The surface that the binder covers on this target, a DUF1499 domain-containing protein from Mycoplasmatota, is a stretch of beta sheet bordered by loops and a piece of helix. Charged side chains lie across it among threonines, isoleucines and a few aromatic rings. The binder is a 67-residue minibinder that lays two helices over this face.

Target sequence: MMKLKDYFSNNFETKEDHEMDSLRTRYYRGRNEQVKEVAYALIKNEKGTITDDIPQFSEIIFNTSTYSATLTIISPKMTETAIDIKVTTYYTIAAGRGKKIIERFYKYFDSNLPFKGVSLYRGM

Starting binder sequence: SREKLIRLEILLERMNDYIDKIEQYARLLRENEGGDEEDSAYYRYRIGRSIARLIYTMKEYAEVARQ

Folding the sequences together gives this model.
Amino acid sequence: MMKLKDYFSNNFETKEDHEMDSLRTRYYRGRNEQVKEVAYALIKNEKGTITDDIPQFSEIIFNTSTYSATLTIISPKMTETAIDIKVTTYYTIAAGRGKKIIERFYKYFDSNLPFKGVSLYRGM
Amino acid sequence: SREKLIRLEILLERMNDYIDKIEQYARLLRENEGGDEEDSAYYRYRIGRSIARLIYTMKEYAEVARQ
Repeated sequence: MMKLKDYFSNNFETKEDHEMDSLRTRYYRGRNEQVKEVAYALIKNEKGTITDDIPQFSEIIFNTSTYSATLTIISPKMTETAIDIKVTTYYTIAAGRGKKIIERFYKYFDSNLPFKGVSLYRGM
Repeated sequence: SREKLIRLEILLERMNDYIDKIEQYARLLRENEGGDEEDSAYYRYRIGRSIARLIYTMKEYAEVARQ
């Protein structure tokens, strides 16, 4: 259940141990390059404009008319790749839209990549 | 200028994001004392990566501030 403070926040990000299940870091069975190609397809579908593509840190930053997002694509193993997502929305009344955007992104990744698991490095 | 100030604010927000990641993985590393060494190695990697990314952003900030 989303807390009242999150309803008004414009900033949402994923974490390994996020209290909200849908915002926990997701892992896919794929090489870094394979996951990046799906990320570029997502950005195109979102009508995003890439502002930074930083290969040395595996980060892609893009804007749309309603939000800014950062995709961090890190491979702890050759065929195991995590996607972390940060979203900042441009609304006066956020209404939890950043959370819904992250959930939409993960649904896209889950549908286009072999899903491996959630929070594989949570330490529990 | 206004454009410069906007850029500096964006870079500060990015620095905060990387600081938060350092804190997250430092906590996970501490909590994993005596646990799976593969997990600890990954946490150390993420900490180091986030420090390097923070430094990269700090250099960007300094460059913009000099303009």

All structures and effects on binding here are computed by a model, not measured. Each candidate is made from the reference, the best design so far, and judged against it. Substitutions are always in the binder, and target residues are identified as such.

The first candidate combines K21->R and D39->F. On helix 1, K21 hydrogen-bonds to the backbone of target T14 and forms a salt bridge with target D84, while D39 on helix 2 has no steady partner. Predicted binding is improved, and this becomes the reference. R21 keeps both of the lysine's contacts, and F39 rests against target Y121 and G123. The added aromatic packing is a plausible cause, although neither substitution is tested alone.

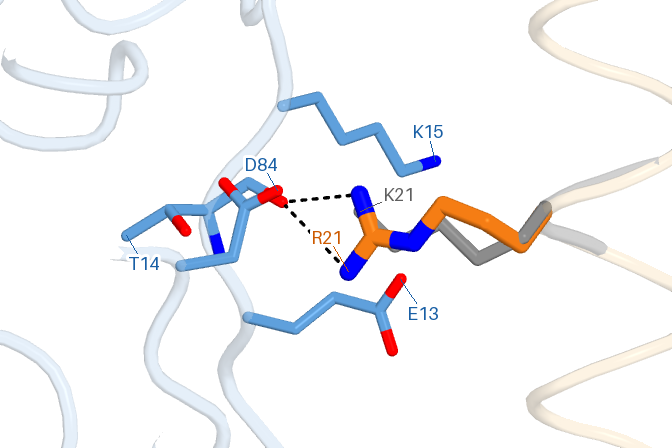
K21->R, with the old side chain in gray, the new one in orange, and target E13, T14, K15 and D84 in blue. Only one of the repeated predictions is pictured each time, with dashes for its possible hydrogen bonds; some don't hold up in repeat predictions, and the text doesn't count them.

Next come A52->I and R53->H on helix 2. Both original residues lie against target F57, and R53 also pairs with target E59. Predicted binding is essentially unchanged, so the reference stays. Both new side chains still touch F57, and H53 hydrogen-bonds to E59. The binder shifts, losing salt bridges to target D52 and K86 but gaining contact with target E16, so gains and losses may cancel.

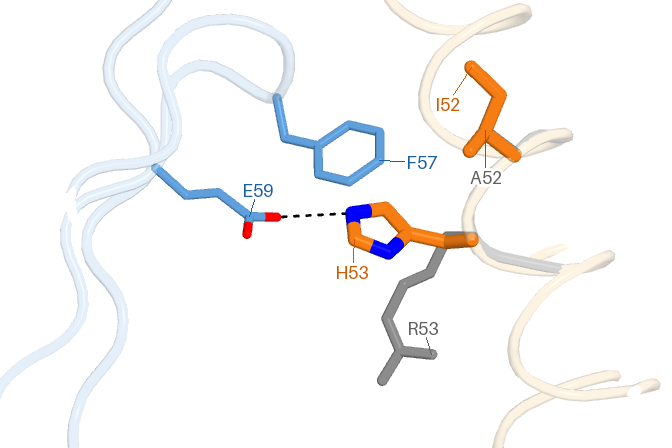
R53->H and A52->I beside target F57 and E59, with the old binder laid onto the new pose.

Q24->E, R27->K and F39->D involve both helices. Q24 touches target K15 and the backbone of target E16, R27 pairs with target D17, and F39 covers target Y121 and G123. The combination is predicted to weaken binding greatly. E24 and K27 preserve the old contacts, but E24 brings a negative charge near target D17, and D39 only grazes the phenylalanine's partners. Repulsion and lost packing could both contribute.

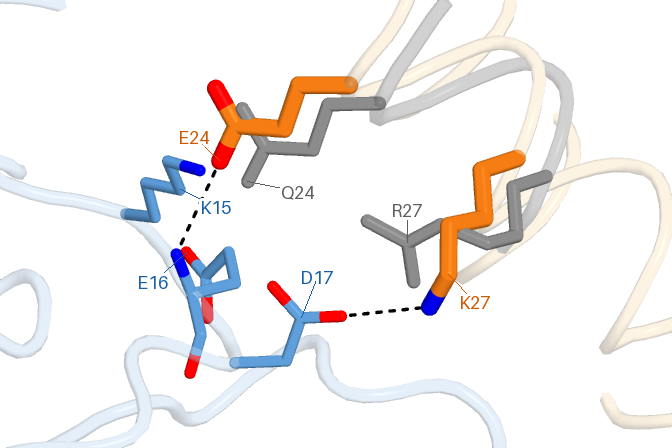
Q24->E and R27->K with target K15, E16 and D17.

L28->V shortens a residue that only brushes the target's loops, while Y42->F alters one that hydrogen-bonds to target Y27 and sits against target P76 and Y121. By the model, this candidate is far less likely to bind. It cannot be placed reliably on the target, so there are no new contacts to read. The missing tyrosine hydroxyl is a suspect, though valine also suits a helix less well than leucine.

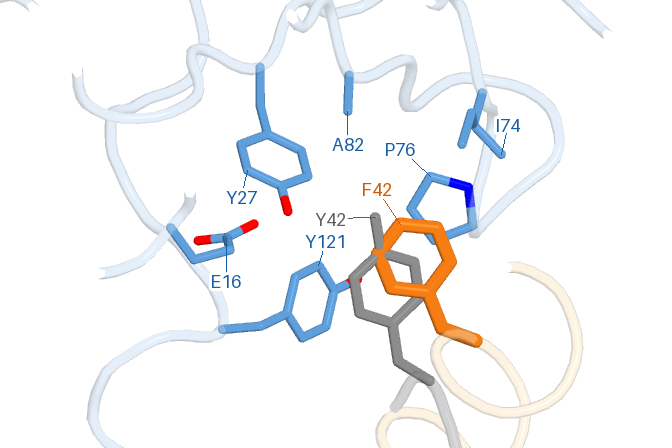
Y42->F among target residues including Y27, P76 and Y121.

Another candidate carries Y18->H, R21->H and Y42->L. In the reference, Y18 hydrogen-bonds to target E59, R21 links target T14 and D84, and Y42 meets target Y27, P76 and Y121. Predicted binding is sharply reduced, and no dependable complex emerges. All three replacements are shorter, and histidine is mostly uncharged, so several polar contacts probably go at once.

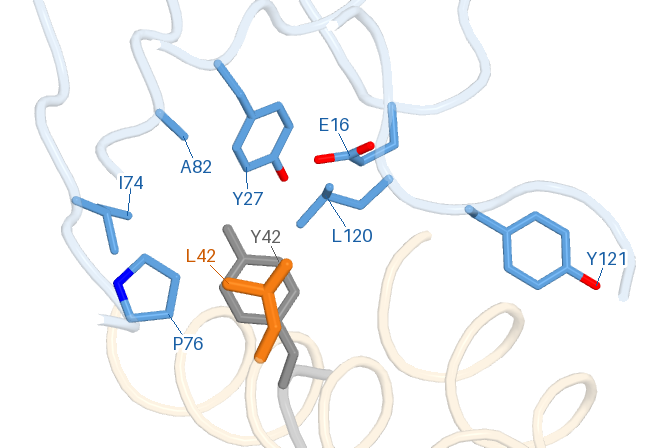
Y42->L with nearby target residues, including Y27, I74, P76 and Y121.

Y18->H appears again, now with Y25->L and Y45->E. These tyrosines touch target E59, E16 and, lightly, I74, respectively. The set is predicted to weaken binding severely, and the binder's position is left uncertain. Less aromatic surface and a carboxylate near a nonpolar isoleucine are reasonable explanations that cannot be separated here.

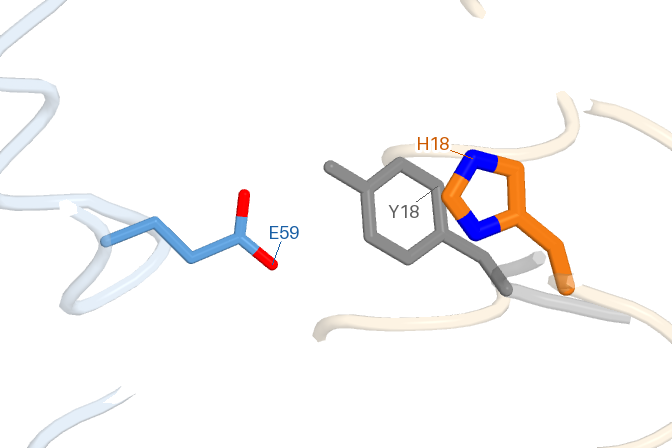
Y18->H beside target E59.

R21->L and E38->R replace the salt-bridge partners of target D84 and K77, respectively. The model finds this design much less likely to bind and offers no trustworthy placement. Leucine cannot make arginine's polar contacts, and R38 would put a positive charge near the target lysine, so poorer charge matching is the likely cost.

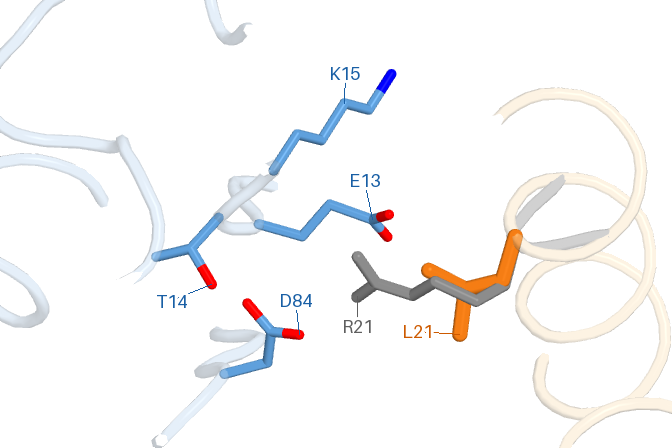
R21->L near target E13, T14, K15 and D84, with the variant laid onto the earlier design's pose.

With Y25->H and F39->L, the rings in question are those lying on target E16 and on target Y121 and G123. Predicted binding is greatly reduced, and the arrangement of the complex is unresolved. Leucine is still hydrophobic, so position 39 may need a broad, flat ring, but the substitution at 25 could equally be responsible.

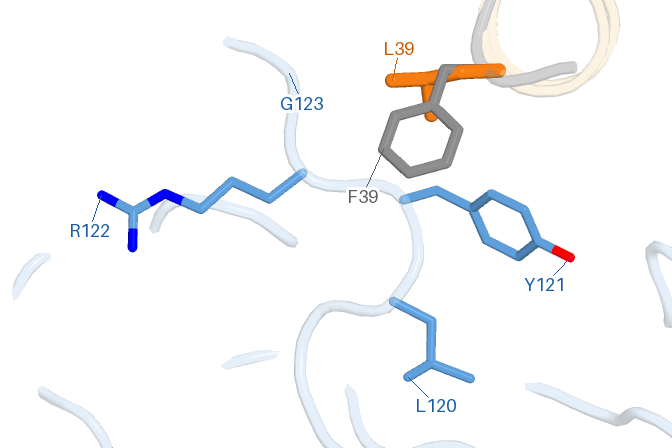
F39->L against target L120, Y121, R122 and G123.

E38->G and R46->K both fall on helix 2, where E38 pairs with target K77, and R46 lies across target I74 and pairs with target D84. Binding is much less likely, by the model, which settles on no clear orientation. Glycine removes a salt bridge and may loosen the helix, while lysine keeps arginine's charge without its flat, hydrogen-bonding end group.

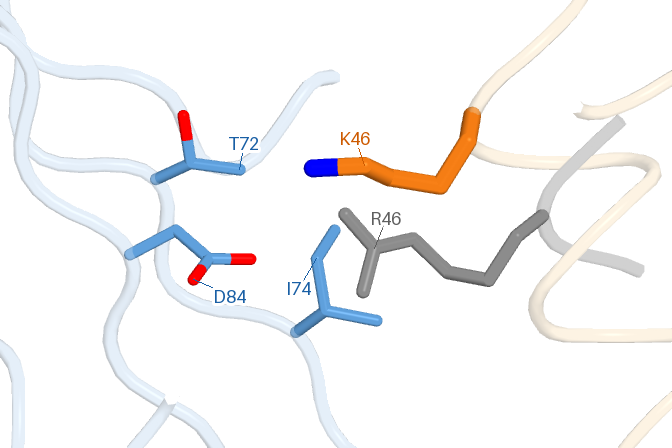
R46->K with target T72, I74 and D84.

The next substitutions are R14->S, F39->M and Y43->V. R14 contacts target D52 and I61. F39 and Y43 both lean on target Y121, and Y43 hydrogen-bonds to the backbone of target Y121 and G123. Together they are predicted to weaken binding substantially. In a shifted pose, S14 hydrogen-bonds to target K86, M39 touches target Y121 and M124, and V43 touches only M124. Binder Y18 also loses target E59. The new contacts apparently do not repay the lost hydrogen bonds and ring packing.

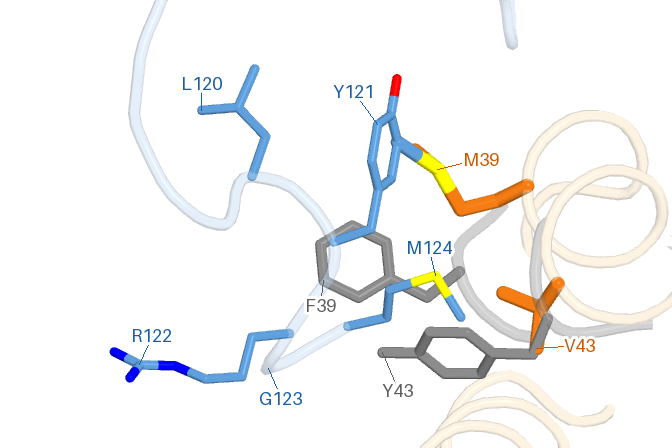
F39->M and Y43->V along target L120 through M124.

R27->E, Y43->A and E60->F are tried together. R27 pairs with target D17, Y43 holds the target backbone at Y121 and G123, and E60 sits near the like charge of target D52. Predicted binding is heavily reduced, with no reliable structure to inspect. Any relief of repulsion at 60 seems outweighed, perhaps by the charge reversal at 27 or the lost tyrosine.

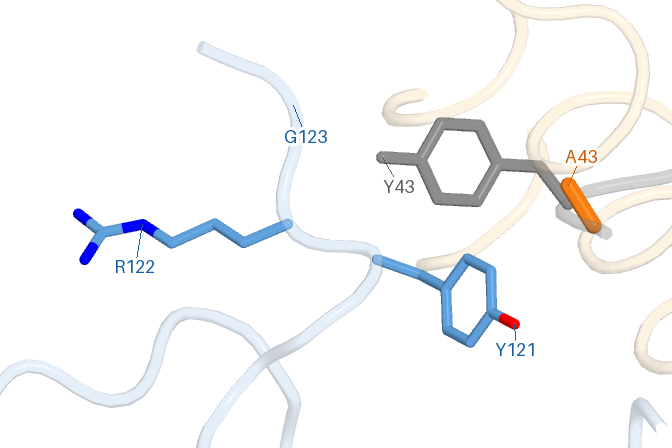
Y43->A beside target Y121, R122 and G123.

R21->Y, Q24->N and R27->H run along helix 1, whose original side chains here engage target T14 through D17, plus target D84. This candidate is far less likely to bind, according to the model. Y21 rests on target E13 and hydrogen-bonds to it, but N24 and H27 find no lasting partners. They are probably too short to hold the loop, and neither arginine's salt bridge survives.

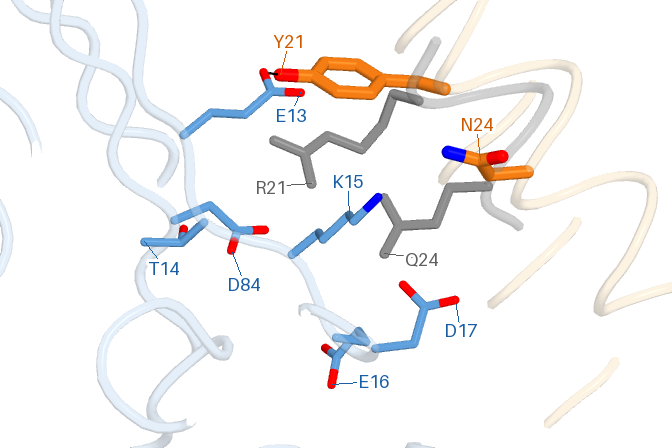
R21->Y and Q24->N with target E13 through D17 and D84.

R21->K and F39->D restore the starting residues at the contacts with target D84 and Y121, and R53->K changes a partner of target F57 and E59. The result is a large reduction in predicted binding. Both lysines keep their salt bridges, whereas D39 merely skims target L120, Y121 and G123. This again suggests that the ring at 39 matters, without isolating it.

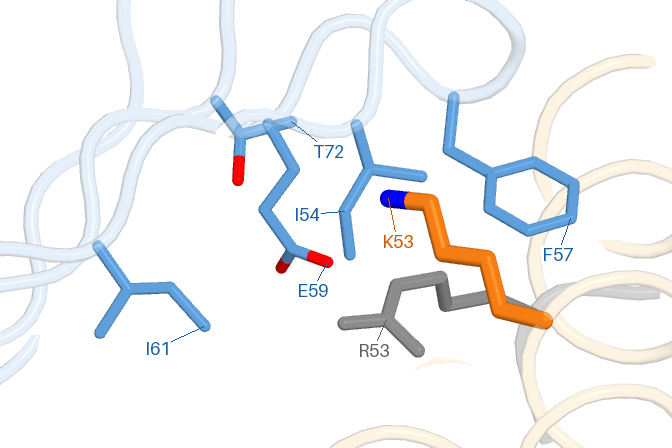
R53->K among target I54, F57, E59, I61 and T72.

R14->L and R21->D replace two arginines, the first contacting target D52 and I61, the second target T14 and D84. The pair is predicted to weaken binding markedly. L14 makes no steady contact, and D21 pairs with target K86 but lies close to the negative charge of target E13. Such an acidic neighborhood probably suits the arginines better.

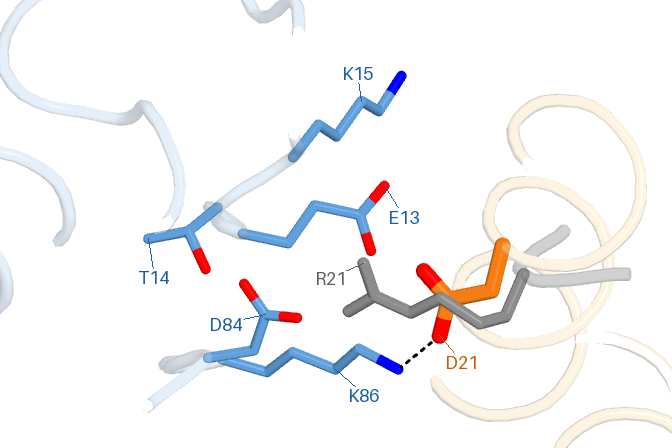
R21->D near target E13, T14, K15, D84 and K86.

R14->K, Q24->K and R53->I come as a set. R14 reaches target D52 and I61, Q24 meets target K15 and E16, and R53 lies on target F57 while pairing with target E59. Predicted binding falls steeply, and the model cannot position the binder with any certainty. Isoleucine cannot form the salt bridge to target E59, and K24 may be repelled by target K15, so either could account for the drop.

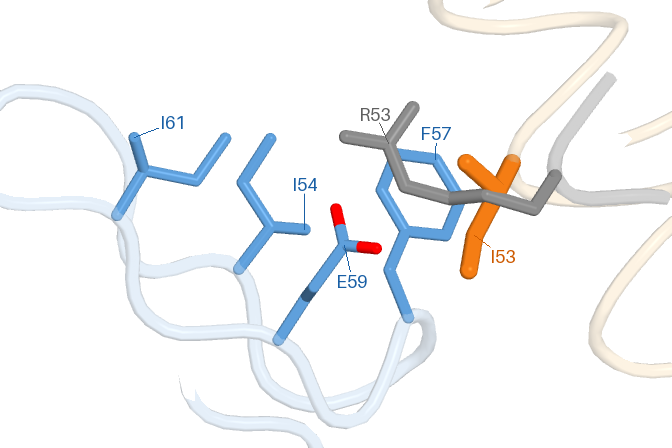
R53->I with target I54, F57, E59 and I61.

Y42->F returns alongside E60->Y, changing the hydrogen-bond partner of target Y27 and the acid near target D52. By the model, binding becomes far less likely, and the binder has no well-defined position. Two candidates with Y42->F and different companions now behave alike, which strengthens the case for the hydroxyl, though an aromatic residue at 60 may carry its own cost.

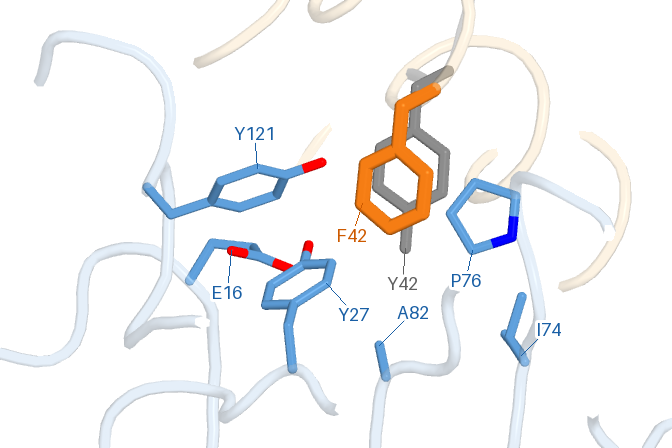
Y42->F beside target E16, Y27, I74, P76, A82 and Y121.

R21->D is now joined by Q24->R and R49->S. R21 holds target T14 and D84, Q24 touches target K15 and E16, and R49 lies against target F57 and I74 while hydrogen-bonding to the F57 backbone. Predicted binding is reduced. D21 again sits near the like charge of target E13, and S49 only brushes target I74. R24 forms a salt bridge with target E13, which may offset some of the cost despite its closeness to target K15.

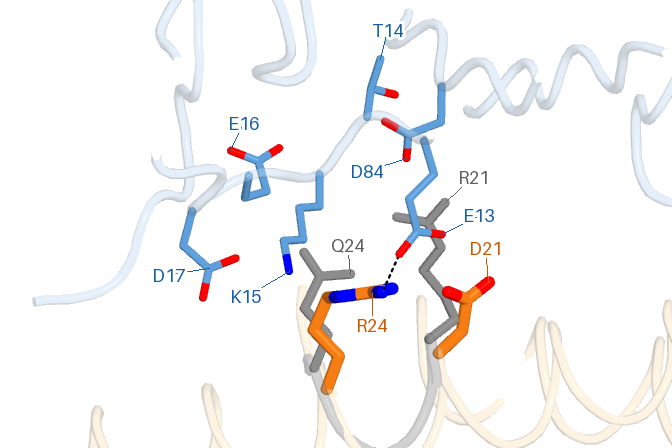
Q24->R and R21->D with target E13 through D17 and D84.

I6->K, D17->S and R49->H span both helices. I6 has no regular partner, binder D17 pairs with target K86 but lies near the negative charge of target E13, and R49 contacts target F57 and I74. The combination is predicted to strengthen binding and becomes the reference. K6 reaches target Y90, and S17 hydrogen-bonds to target E13 while still touching K86. H49 keeps the bond to the target F57 backbone and rests on target E59 and I74. Meanwhile, R21 trades target T14 and D84 for E59 and T72, and R14 gives up its salt bridge to target D52. Turning a repulsion into a hydrogen bond at 17 is an attractive explanation, but any of the three substitutions may contribute.

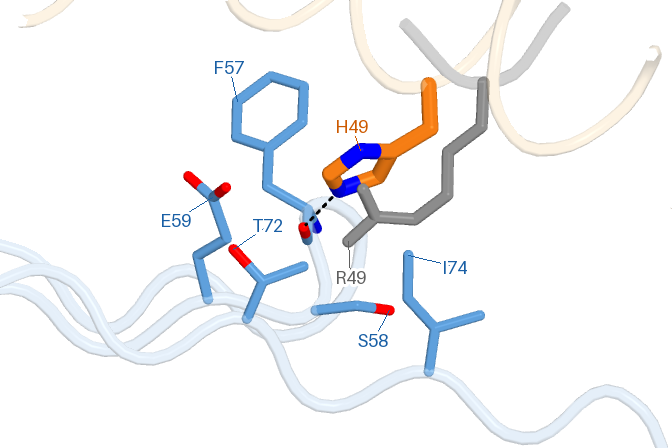
R49->H among target F57, S58, E59, T72 and I74.

This is the best design overall, carrying I6->K, D17->S, K21->R, D39->F and R49->H. By the model, it is far more likely to bind than the starting design, and its interface is predicted with confidence.

Final binder sequence: SREKLKRLEILLERMNSYIDRIEQYARLLRENEGGDEEFSAYYRYRIGHSIARLIYTMKEYAEVARQ

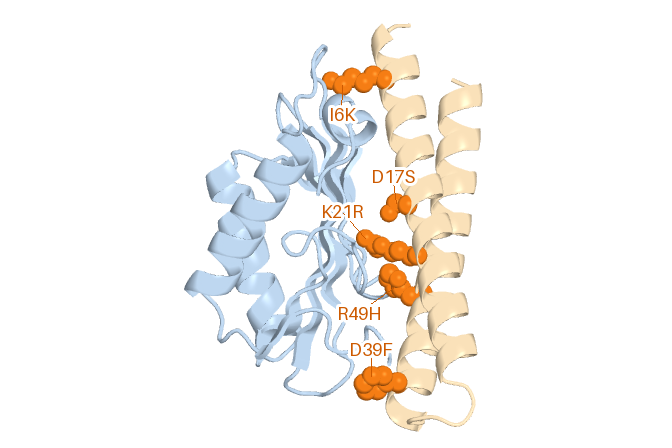
The final complex, with the target in pale blue, the binder in pale orange, and the side chains that differ from the start as orange spheres.

Since every candidate changes several residues, the lessons for single positions are inferences. The predictions favor an aromatic cluster around target Y121: phenylalanine at 39, and tyrosines at 42 and 43 that hydrogen-bond to target Y27 and the loop backbone. They also favor arginines at 21, 27, 46 and 53 facing the target's acids, and glutamate at 38 opposite target K77. On helix 1, Y18 holds target E59, while Q24 and Y25 follow the loop at target K15 and E16. A small, neutral hydrogen-bonding residue appears to suit 17, and histidine at 49 and lysine at 6 fit alongside it. The model argues against trading the cluster's rings for aliphatic or acidic side chains, dropping the hydroxyl at 42, shortening the residues that reach the loops, and placing acids at 21, 24 or 27 beside the target's own.